Q: The target is the UPF0337 protein YjbJ from Enterobacteriaceae. Everything said here about structure or binding is a computed prediction, and no assay stands behind it. Residues are numbered sequentially along each chain.

Target sequence: MNRDEAGGNWKQFKGKVKEQWGKLTDDDMTVIEGKRDQLVGKIQERYGYEKDQADKEVTDWESRNDYRW

Starting antibody, VH and VL: VH: EVQLVESGGALVQPGRSLRLSCAASGFTSSNSESHWVRQAPGKGLEWVSGIYGTGGFTGYADSVKGRFTISRDNAKNSLYLQVNSLRAEDTALYYCVKDYYYYDSDTDTVFHSAYWGQGTLVTVSS VL: DIVMTQFPLSLPVTPGEPASISCRSSQSLGHSNGNALVDWYLQKPGQSPQLLIYLVSNRASGVPDRFSGSGSGTDFTLKISRVEAEDVGVYYCMQSNGRSTFGQGTRLEIK

Modelled complex:
């Protein structure tokens, strides 16, 4: 799967991200745009996680959903 | 049908401890955020504590930090609040709250539901 | 922590007339319409609180369309276009960025 197909996969997983982290707003999803570091940062902002905790949550979510950035 | 049932509230003397429990039934979701919210008699709502993520992060109001501990047991679909060193100002009805999120792929929409129990009364009196 | 301040604290209303409740946060909660983590709850007499509005402007399931929410930044508003007797209770705004905080409540009464 090339990078363009990975970008298309974000559209497929965007709903699952919002379901997993319900505090992420539509504006947050626009900032994220399928970028892992932006997702981690928004989770930190909305949930008050430290970076390592947010990173772990995203890693666990990647594994459960077989998602690549 | 989702139901939340709190238990463990009692009349106790200052300095004592209680363990509050919340049992959820009718719906099991791995994507819930869970909270305790209290309401002193005749007063407003006060968020007390929340637990989020896979086990992970907990939050506390400043008024209870260091004295209260939130925990959960996902296998039993249960939420707990250990309340230590109780003070008169902790007297309140303690609510269990669960936030659920559901993604509907047909409408590309995330819906939010919040469920509240009926509360368990903690009274701290000398 | 983010302080949520409600106005008014007491709101007597004649049935059939509109009502408006304001909530102001001590710091900005975001810019886009309907994207801030601000919710509204109603606690009817003798009942547990119930969610009315989430994410500024989304009505929860079963909430009548006479209830609406709006706002951005630090200023948020709940409106009832036509107050009915069943609307009596205490209304709370709540923010949930990080640690959650409630406003002090607005008691809506029929006069």
């Amino acid at each position: 799967m090339n990078r363009d197909e990975a970008g298309g996969n974000w559209k497929q997983f965007k709903g699952k991200v919002k379901e997993q982290w319900g505090k992420l707003t539509d504006d947050d999803m626009t900032v994220i745009e399928g970028k892992r570091d932006q997702l981690v940062g928004k989770i930190q902002e909305r949930y008050g996680y430290e970076k390592d905790q947010a990173d772990k949550e995203v890693t666990d979510w990647e594994s459960r959903n077989d998602y690549r950035w | 049908e989702v139901q939340l049932v709190e238990s463990g509230g009692a009349l106790v003397q200052p300095g004592r401890s209680l363990r509050l429990s919340c049992a959820a039934s009718g719906f099991t979701s791995s994507n819930s955020e869970s909270h305790w919210v209290r309401q002193a008699p005749g007063k407003g709502l006060e968020w007390v504590s929340g637990i989020y993520g896979t086990g992970g992060f907990t939050g506390y109001a400043d008024s209870v930090k260091g004295r209260f501990t939130i925990s959960r047991d996902n296998a039993k679909n249960s939420l707990y609040l250990q309340v230590n060193s109780l003070r008169a100002e902790d007297t309140a009805l303690y609510y269990c709250v669960k936030d659920y999120y559901y993604y509907d792929s047909d409408t590309d929409t995330v819906f939010h539901s919040a469920y509240w129990g009926q509360g368990t009364l903690v009274t701290v009196s000398s | 922590d983010i302080v949520m301040t409600q106005f008014p604290l007491s709101l007597p209303v004649t049935p059939g007339e509109p009502a408006s409740i304001s909530c102001r946060s001590s710091q900005s909660l975001g810019h886009s319409n309907g994207n801030a983590l601000v919710d509204w709850y109603l606690q009817k007499p003798g009942q547990s609180p119930q969610l009315l509005i989430y994410l500024v402007s989304n009505r929860a399931s079963g909430v009548p369309d006479r209830f609406s929410g709006s706002g951005s930044g630090t200023d948020f508003t709940l409106k009832i276009s036509r107050v009915e007797a069943e609307d009596v209770g205490v209304y709370y705004c709540m923010q949930s960025n990080g640690r959650s905080t409630f406003g002090q409540g607005t008691r809506l009464e029929i006069k």

The first mutant carries two edits, Y103L in CDR-H3 of VH and L37M in CDR-L1 of VL. What do the old residues do, and how does the mutant fare?

A: VH Y103 lies against target G15 and E19, and its backbone hydrogen-bonds to E19. VL L37 rests on target K23 and R46. With both edits made, the mutant ranks lower than the reference, which stays unchanged. Neither new side chain is placed with confidence, so the contacts can't say which edit does the harm. One possible reason is that leucine gives up the broad aromatic ring of tyrosine.

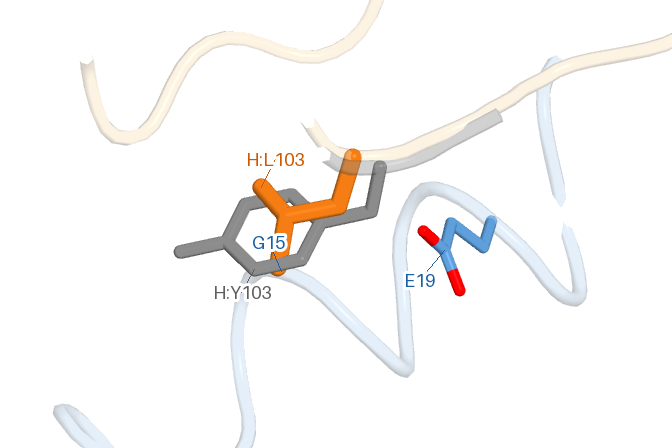
Close-up of VH Y103L near target G15 and E19, with the old side chain in gray, the new one in orange and the target's residues in blue. These views use one predicted model apiece and draw its polar contacts as dashes; the text counts only contacts that most of the models share.

Q: Take L37Y in CDR-L1 and G98W in CDR-L3, both in VL. What happens there?

A: L37 again covers target K23 and R46, while G98 pairs backbone to backbone with R46 through a hydrogen bond. The prediction puts this mutant behind the reference, and neither edit is kept. The model is unsure where either new side chain goes. Both are much bulkier than what they replace, so crowding is a plausible cause, but the two effects can't be separated here.

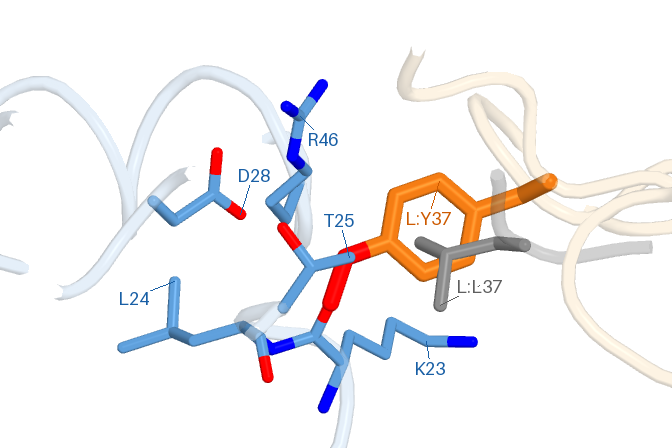
Close-up of VL L37Y with target K23, L24, T25, D28 and R46.

Q: What about a single edit in CDR-H2, VH G55L?

A: G55 has no side chain to offer and only grazes target E57. With leucine the modelled interface improves, and the edit is carried forward. L55 now lies against target K56 and E57, and its backbone hydrogen-bonds to E57. Probably the gain comes from nonpolar surface where there was almost none, covering the carbon-rich parts of those long side chains. Nearby, VH E33 trades its hydrogen bond with target Y47 for a salt bridge with K23.

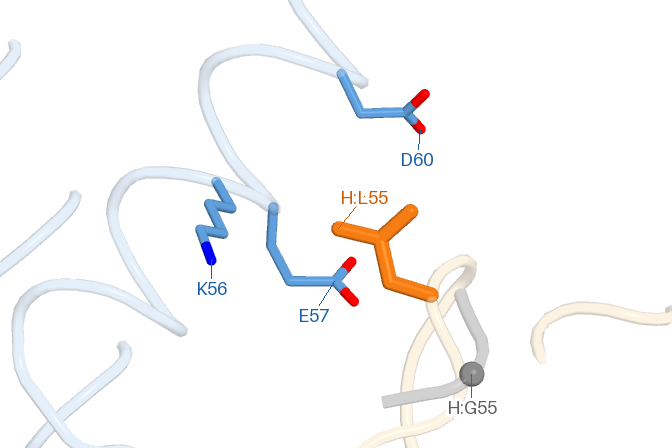
Close-up of VH G55L beside target K56, E57 and D60.

Q: On that new reference, how do VH Y52L in CDR-H2 and VL S32T in CDR-L1 do together?

A: In the reference, VH Y52 packs against target Y49, and VL S32 makes only slight contact with target D27. The pair is predicted to stabilize the complex, and both edits join the reference. L52 reaches both Y47 and Y49, and T32 hydrogen-bonds to D27. A nonpolar side chain between two aromatic rings and a hydroxyl facing an acid are both sensible matches. Since the edits arrive together, neither can claim the improvement.

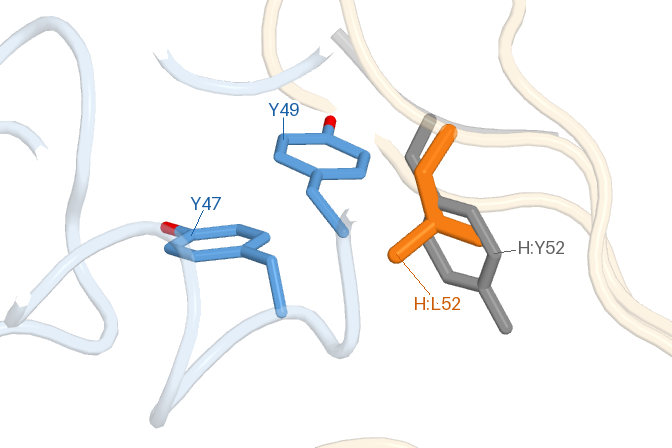
Close-up of VH Y52L with target Y47 and Y49.

Q: Does VL G98 in CDR-L3 accept the smallest possible side chain, as in G98A?

A: G98 holds target R46 by a hydrogen bond between the two backbones. The mutant ranks lower, and glycine stays. A98 merely brushes R46, and the backbone hydrogen bond is gone. New contacts appear elsewhere, with VH T54 bonding to target R64 and VH V110 resting on K18, yet they don't make up the difference. The likely inference is that even a methyl group disturbs a close backbone approach.

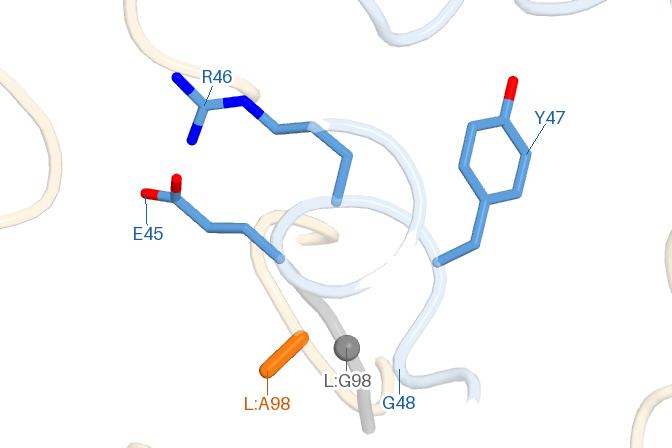
Close-up of VL G98A with target E45, R46, Y47 and G48.

Q: VL S100L is also in CDR-L3. What does S100 touch, and does leucine change the ranking?

A: S100 has no lasting contact with the target. Even so, the mutant comes out ahead in the prediction, and L100 enters the reference. The leucine doesn't touch the target either. The one new contact is a hydrogen bond from VL N33 to target D27, away from the edit. The contacts don't explain the result. An effect within the antibody itself is possible, but nothing here shows it.

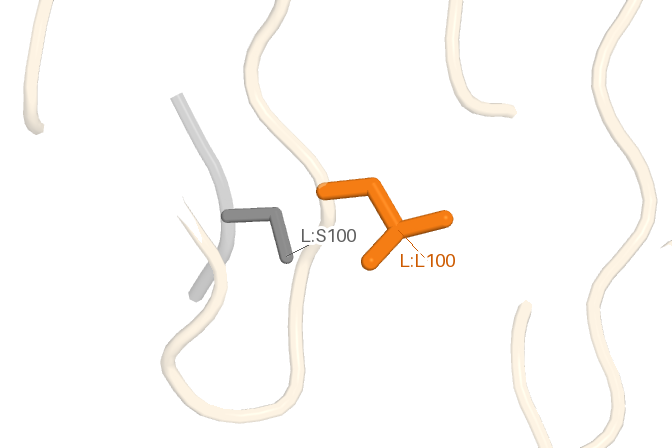
Close-up of VL S100L, where no target residue is close enough to be drawn.

Q: Back at VL position 98, what does proline do in G98P?

A: In the current reference, G98 sits lightly against target K23, R46, Y47 and G48. Proline is predicted to destabilize the complex, so glycine remains. P98 actually gains contact, packing against Y47 and G48. More contact doesn't bring a better ranking here, perhaps because proline's rigid ring restricts a backbone that glycine leaves free.

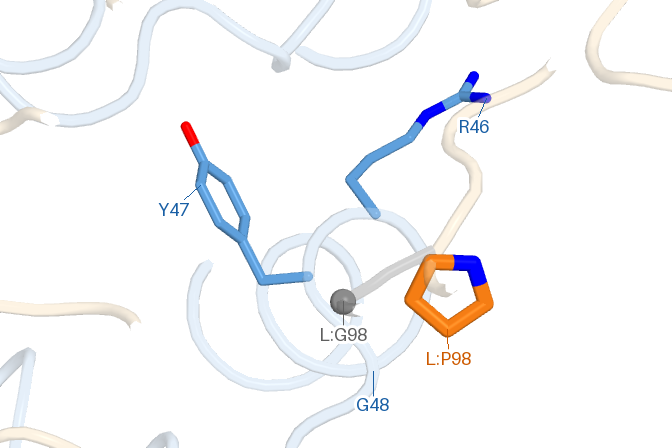
Close-up of VL G98P with target R46, Y47 and G48.

Q: In CDR-H3, VH Y101H swaps one aromatic ring for a smaller, more polar one. What follows?

A: Y101 lies over target G22 and K23. The mutant ranks level with the reference, so the edit isn't carried forward. H101 covers the same two residues, while VH V110 loses its contact with G22. A flat ring of either kind seems to serve at this spot, which would fit the even result.

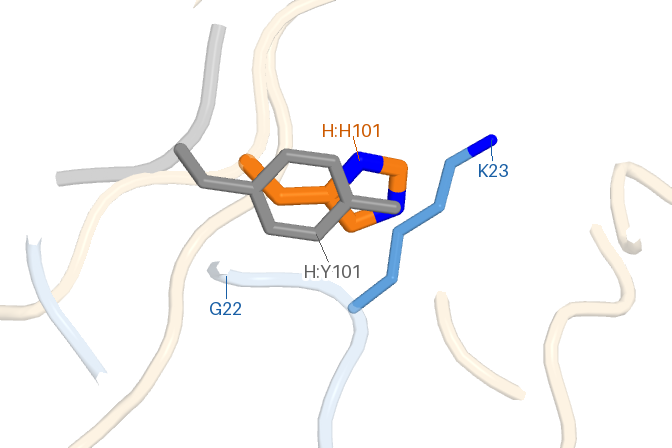
Close-up of VH Y101H with target G22 and K23.

Q: Now two edits on different chains, VH G56T in CDR-H2 and VL N97L in CDR-L3. How do they fare?

A: VH G56 scarcely meets target E57. VL N97 forms a backbone-to-backbone hydrogen bond with target G48. The modelled interface deteriorates badly, and both edits are dropped. T56 finds no stable partner on the target. L97 packs on R46, but the backbone bond to G48 is lost, as are VH F57's contact with K56 and VL N33's hydrogen bond to D27. Losing the G48 bond may well contribute, though the mutant doesn't show which edit costs more.

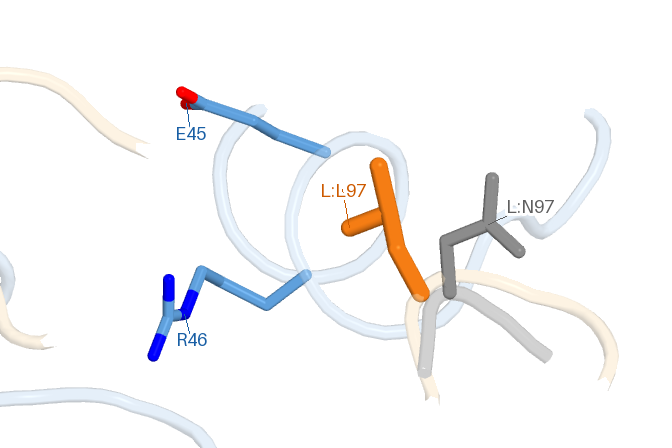
Close-up of VL N97L with target E45 and R46.

Q: Two edits in CDR-H3 come together next, VH Y103Q and V110H. What do they replace, and with what effect?

A: Y103 spreads over target G15, K18 and E19, and V110 packs against G22. The mutant finishes about even with the reference, which is kept. Q103 retains only K18, while H110 picks up a hydrogen bond to target D26. The new polar contact may offset the lost packing, but with both edits present that remains a guess.

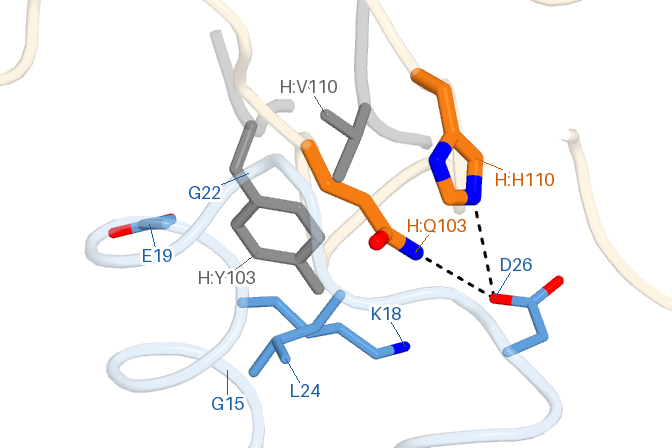
Close-up of VH Y103Q and V110H with target G15, K18, E19, G22, L24 and D26.

Q: VH D108E keeps the negative charge in CDR-H3 and lengthens the side chain. Does that matter?

A: D108 forms a salt bridge with target K18. The prediction shows no real difference between mutant and reference, and aspartate stays. E108 has no steady contact with the target, so the salt bridge disappears from the model. That suggests this charge pair adds little to the ranking, perhaps because it is exposed to water.

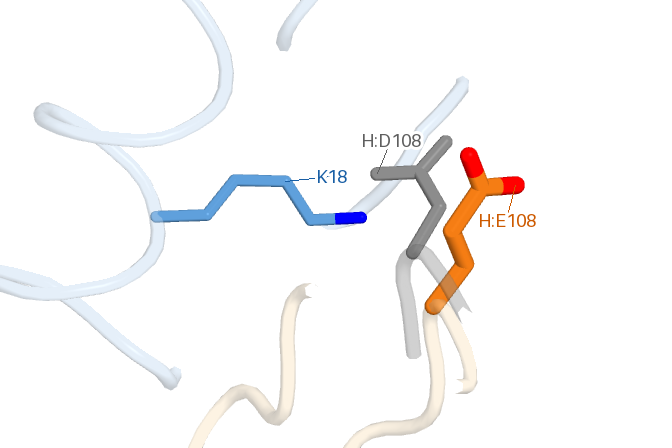
Close-up of VH D108E with target K18.

Q: What of VH N31L in CDR-H1 together with VL S96D in CDR-L3?

A: The side chain of VH N31 hydrogen-bonds to the backbone of target E19, and the residue packs on Q20. VL S96 hydrogen-bonds to target K23. The double mutant ranks higher, and both edits are carried forward. L31 keeps only faint contact with E19 and Q20, whereas D96 packs on K23 and forms a salt bridge with it. An acid facing a lysine is the more obvious source of the gain, but this mutant alone can't prove it. VH E33 now also packs on K23 and Y47.

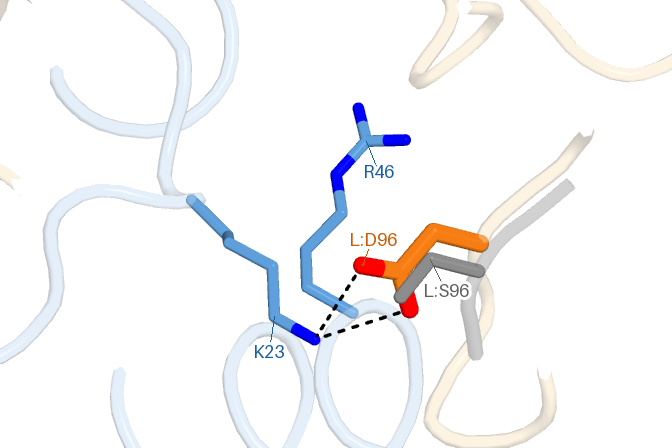
Close-up of VL S96D with target K23 and R46.

Q: If VH L31 goes back to asparagine, as L31N, with S113T added in CDR-H3, what changes?

A: L31 makes only marginal contact with target E19 and Q20, and S113 has none that lasts. The mutant scores no clear gain or loss, so the reference keeps L31 and S113. N31 touches the same residues just as lightly, and T113 also stays clear of the target. This hints that leucine at 31 matters little and that VL D96 accounts for most of the previous improvement, although the accompanying S113T leaves some doubt.

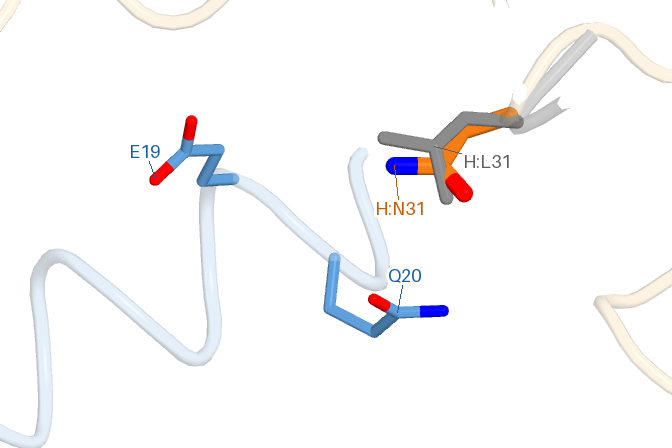
Close-up of VH L31N with target E19 and Q20.

Q: VL L37Y now comes by itself. What does it do to the CDR-L1 contact?

A: L37 packs on target K23 and R46. On its own, tyrosine drops the mutant far behind the reference, and leucine stays. Y37 still packs on both residues, and its side chain even adds a hydrogen bond to the backbone of K23. Elsewhere, VH L52 loses its contact with target Y47. The local contacts look sound, so the likelier cost is the larger ring shifting how the two proteins sit together.

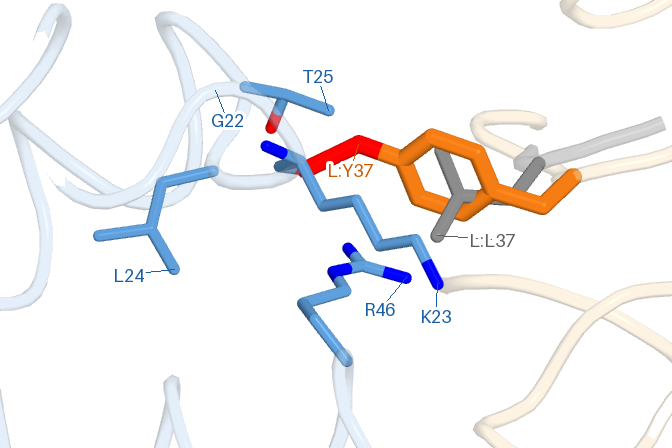
Close-up of VL L37Y with target G22, K23, L24, T25 and R46.

Q: Can an aromatic ring at VH position 31 do more, as in L31F?

A: The reference L31 does little more than skim target E19 and Q20. The mutant is predicted to perform much as the reference does, and the edit isn't adopted. F31 packs more firmly on Q20, yet this brings no visible benefit. The position appears to lie at the margin of what matters.

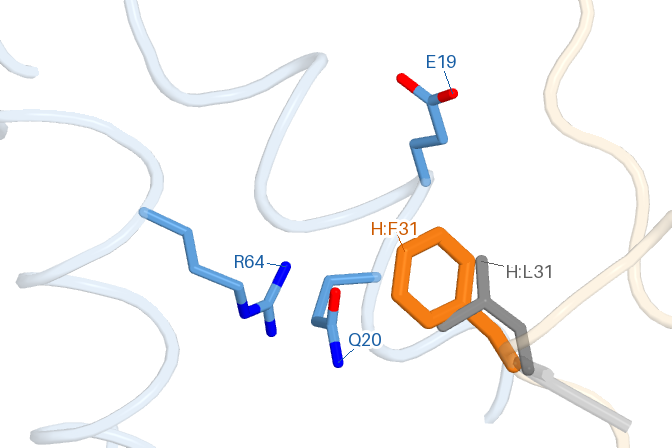
Close-up of VH L31F with target E19, Q20 and R64.

Q: And VH Y103F, which removes only the hydroxyl from that CDR-H3 tyrosine?

A: Y103 packs on target G15, K18 and E19. Phenylalanine leaves the ranking essentially where it was, so tyrosine is retained. F103 packs on the same three residues. The hydroxyl therefore seems dispensable, with the ring supplying the contact.

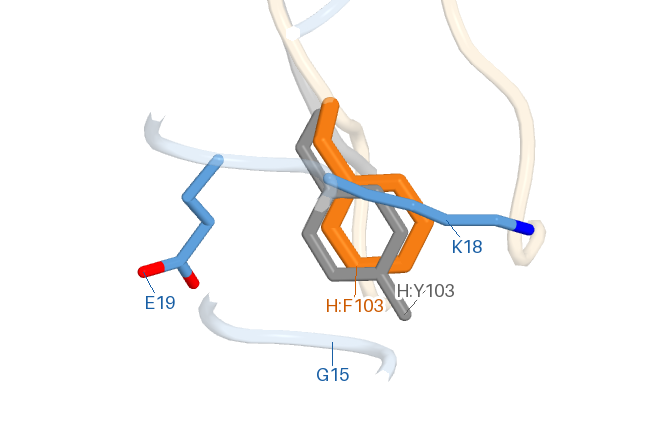
Close-up of VH Y103F with target G15, K18 and E19.

Q: Which design stands as the best, then?

A: It is the starting antibody with N31L, Y52L and G55L in VH, and S32T, S96D and S100L in VL. It ranks far ahead of the start, and its predicted interface carries moderate confidence.

Best design, VH and VL: VH: EVQLVESGGALVQPGRSLRLSCAASGFTSSLSESHWVRQAPGKGLEWVSGILGTLGFTGYADSVKGRFTISRDNAKNSLYLQVNSLRAEDTALYYCVKDYYYYDSDTDTVFHSAYWGQGTLVTVSS VL: DIVMTQFPLSLPVTPGEPASISCRSSQSLGHTNGNALVDWYLQKPGQSPQLLIYLVSNRASGVPDRFSGSGSGTDFTLKISRVEAEDVGVYYCMQDNGRLTFGQGTRLEIK

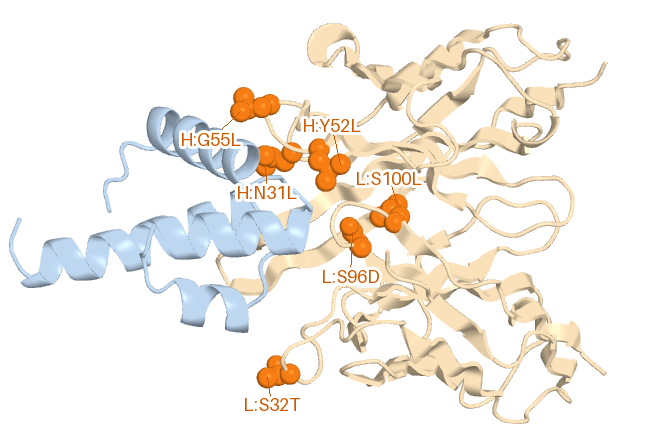
The whole final complex, with the target in pale blue, the binder in pale orange and the side chains that differ from the start as orange spheres.

Q: What does this target want from a binder?

A: The predictions favor matching its charges and covering its tyrosines. Target K23 calls for acids: VL D96 and VH E33 both form salt bridges with it, though D96 came in with another edit and E33 was never varied. Target D27 suits small polar groups, such as VL T32 and N35.

In CDR-H2, nonpolar side chains do well. L55 against target K56 and E57 is the clearest case, since it improves the prediction alone. L52 against Y47 and Y49 is promising, but it shares its credit with S32T.

Some positions call for restraint. VL 98 favors glycine: alanine and proline each rank lower alone, and tryptophan does so alongside another edit. VL 37 favors leucine, since tyrosine alone is far worse; methionine was seen only in a losing pair. VL N97 is best left in place, with the caveat that its leucine edit was paired too.

Other positions are forgiving. VH 31 takes asparagine, leucine or phenylalanine with little change, and VH 101 takes tyrosine or histidine. At VH 103 phenylalanine matches tyrosine, glutamine holds level in a pair, and leucine appears only in a pair that ranks lower. VH D108 can lose its salt bridge to K18 at no clear cost. VL L100 helps for reasons the contacts don't reveal.

The habit to avoid is judging an edit by its new contacts alone. VL P98 and Y37 both touch the target well, and both rank lower.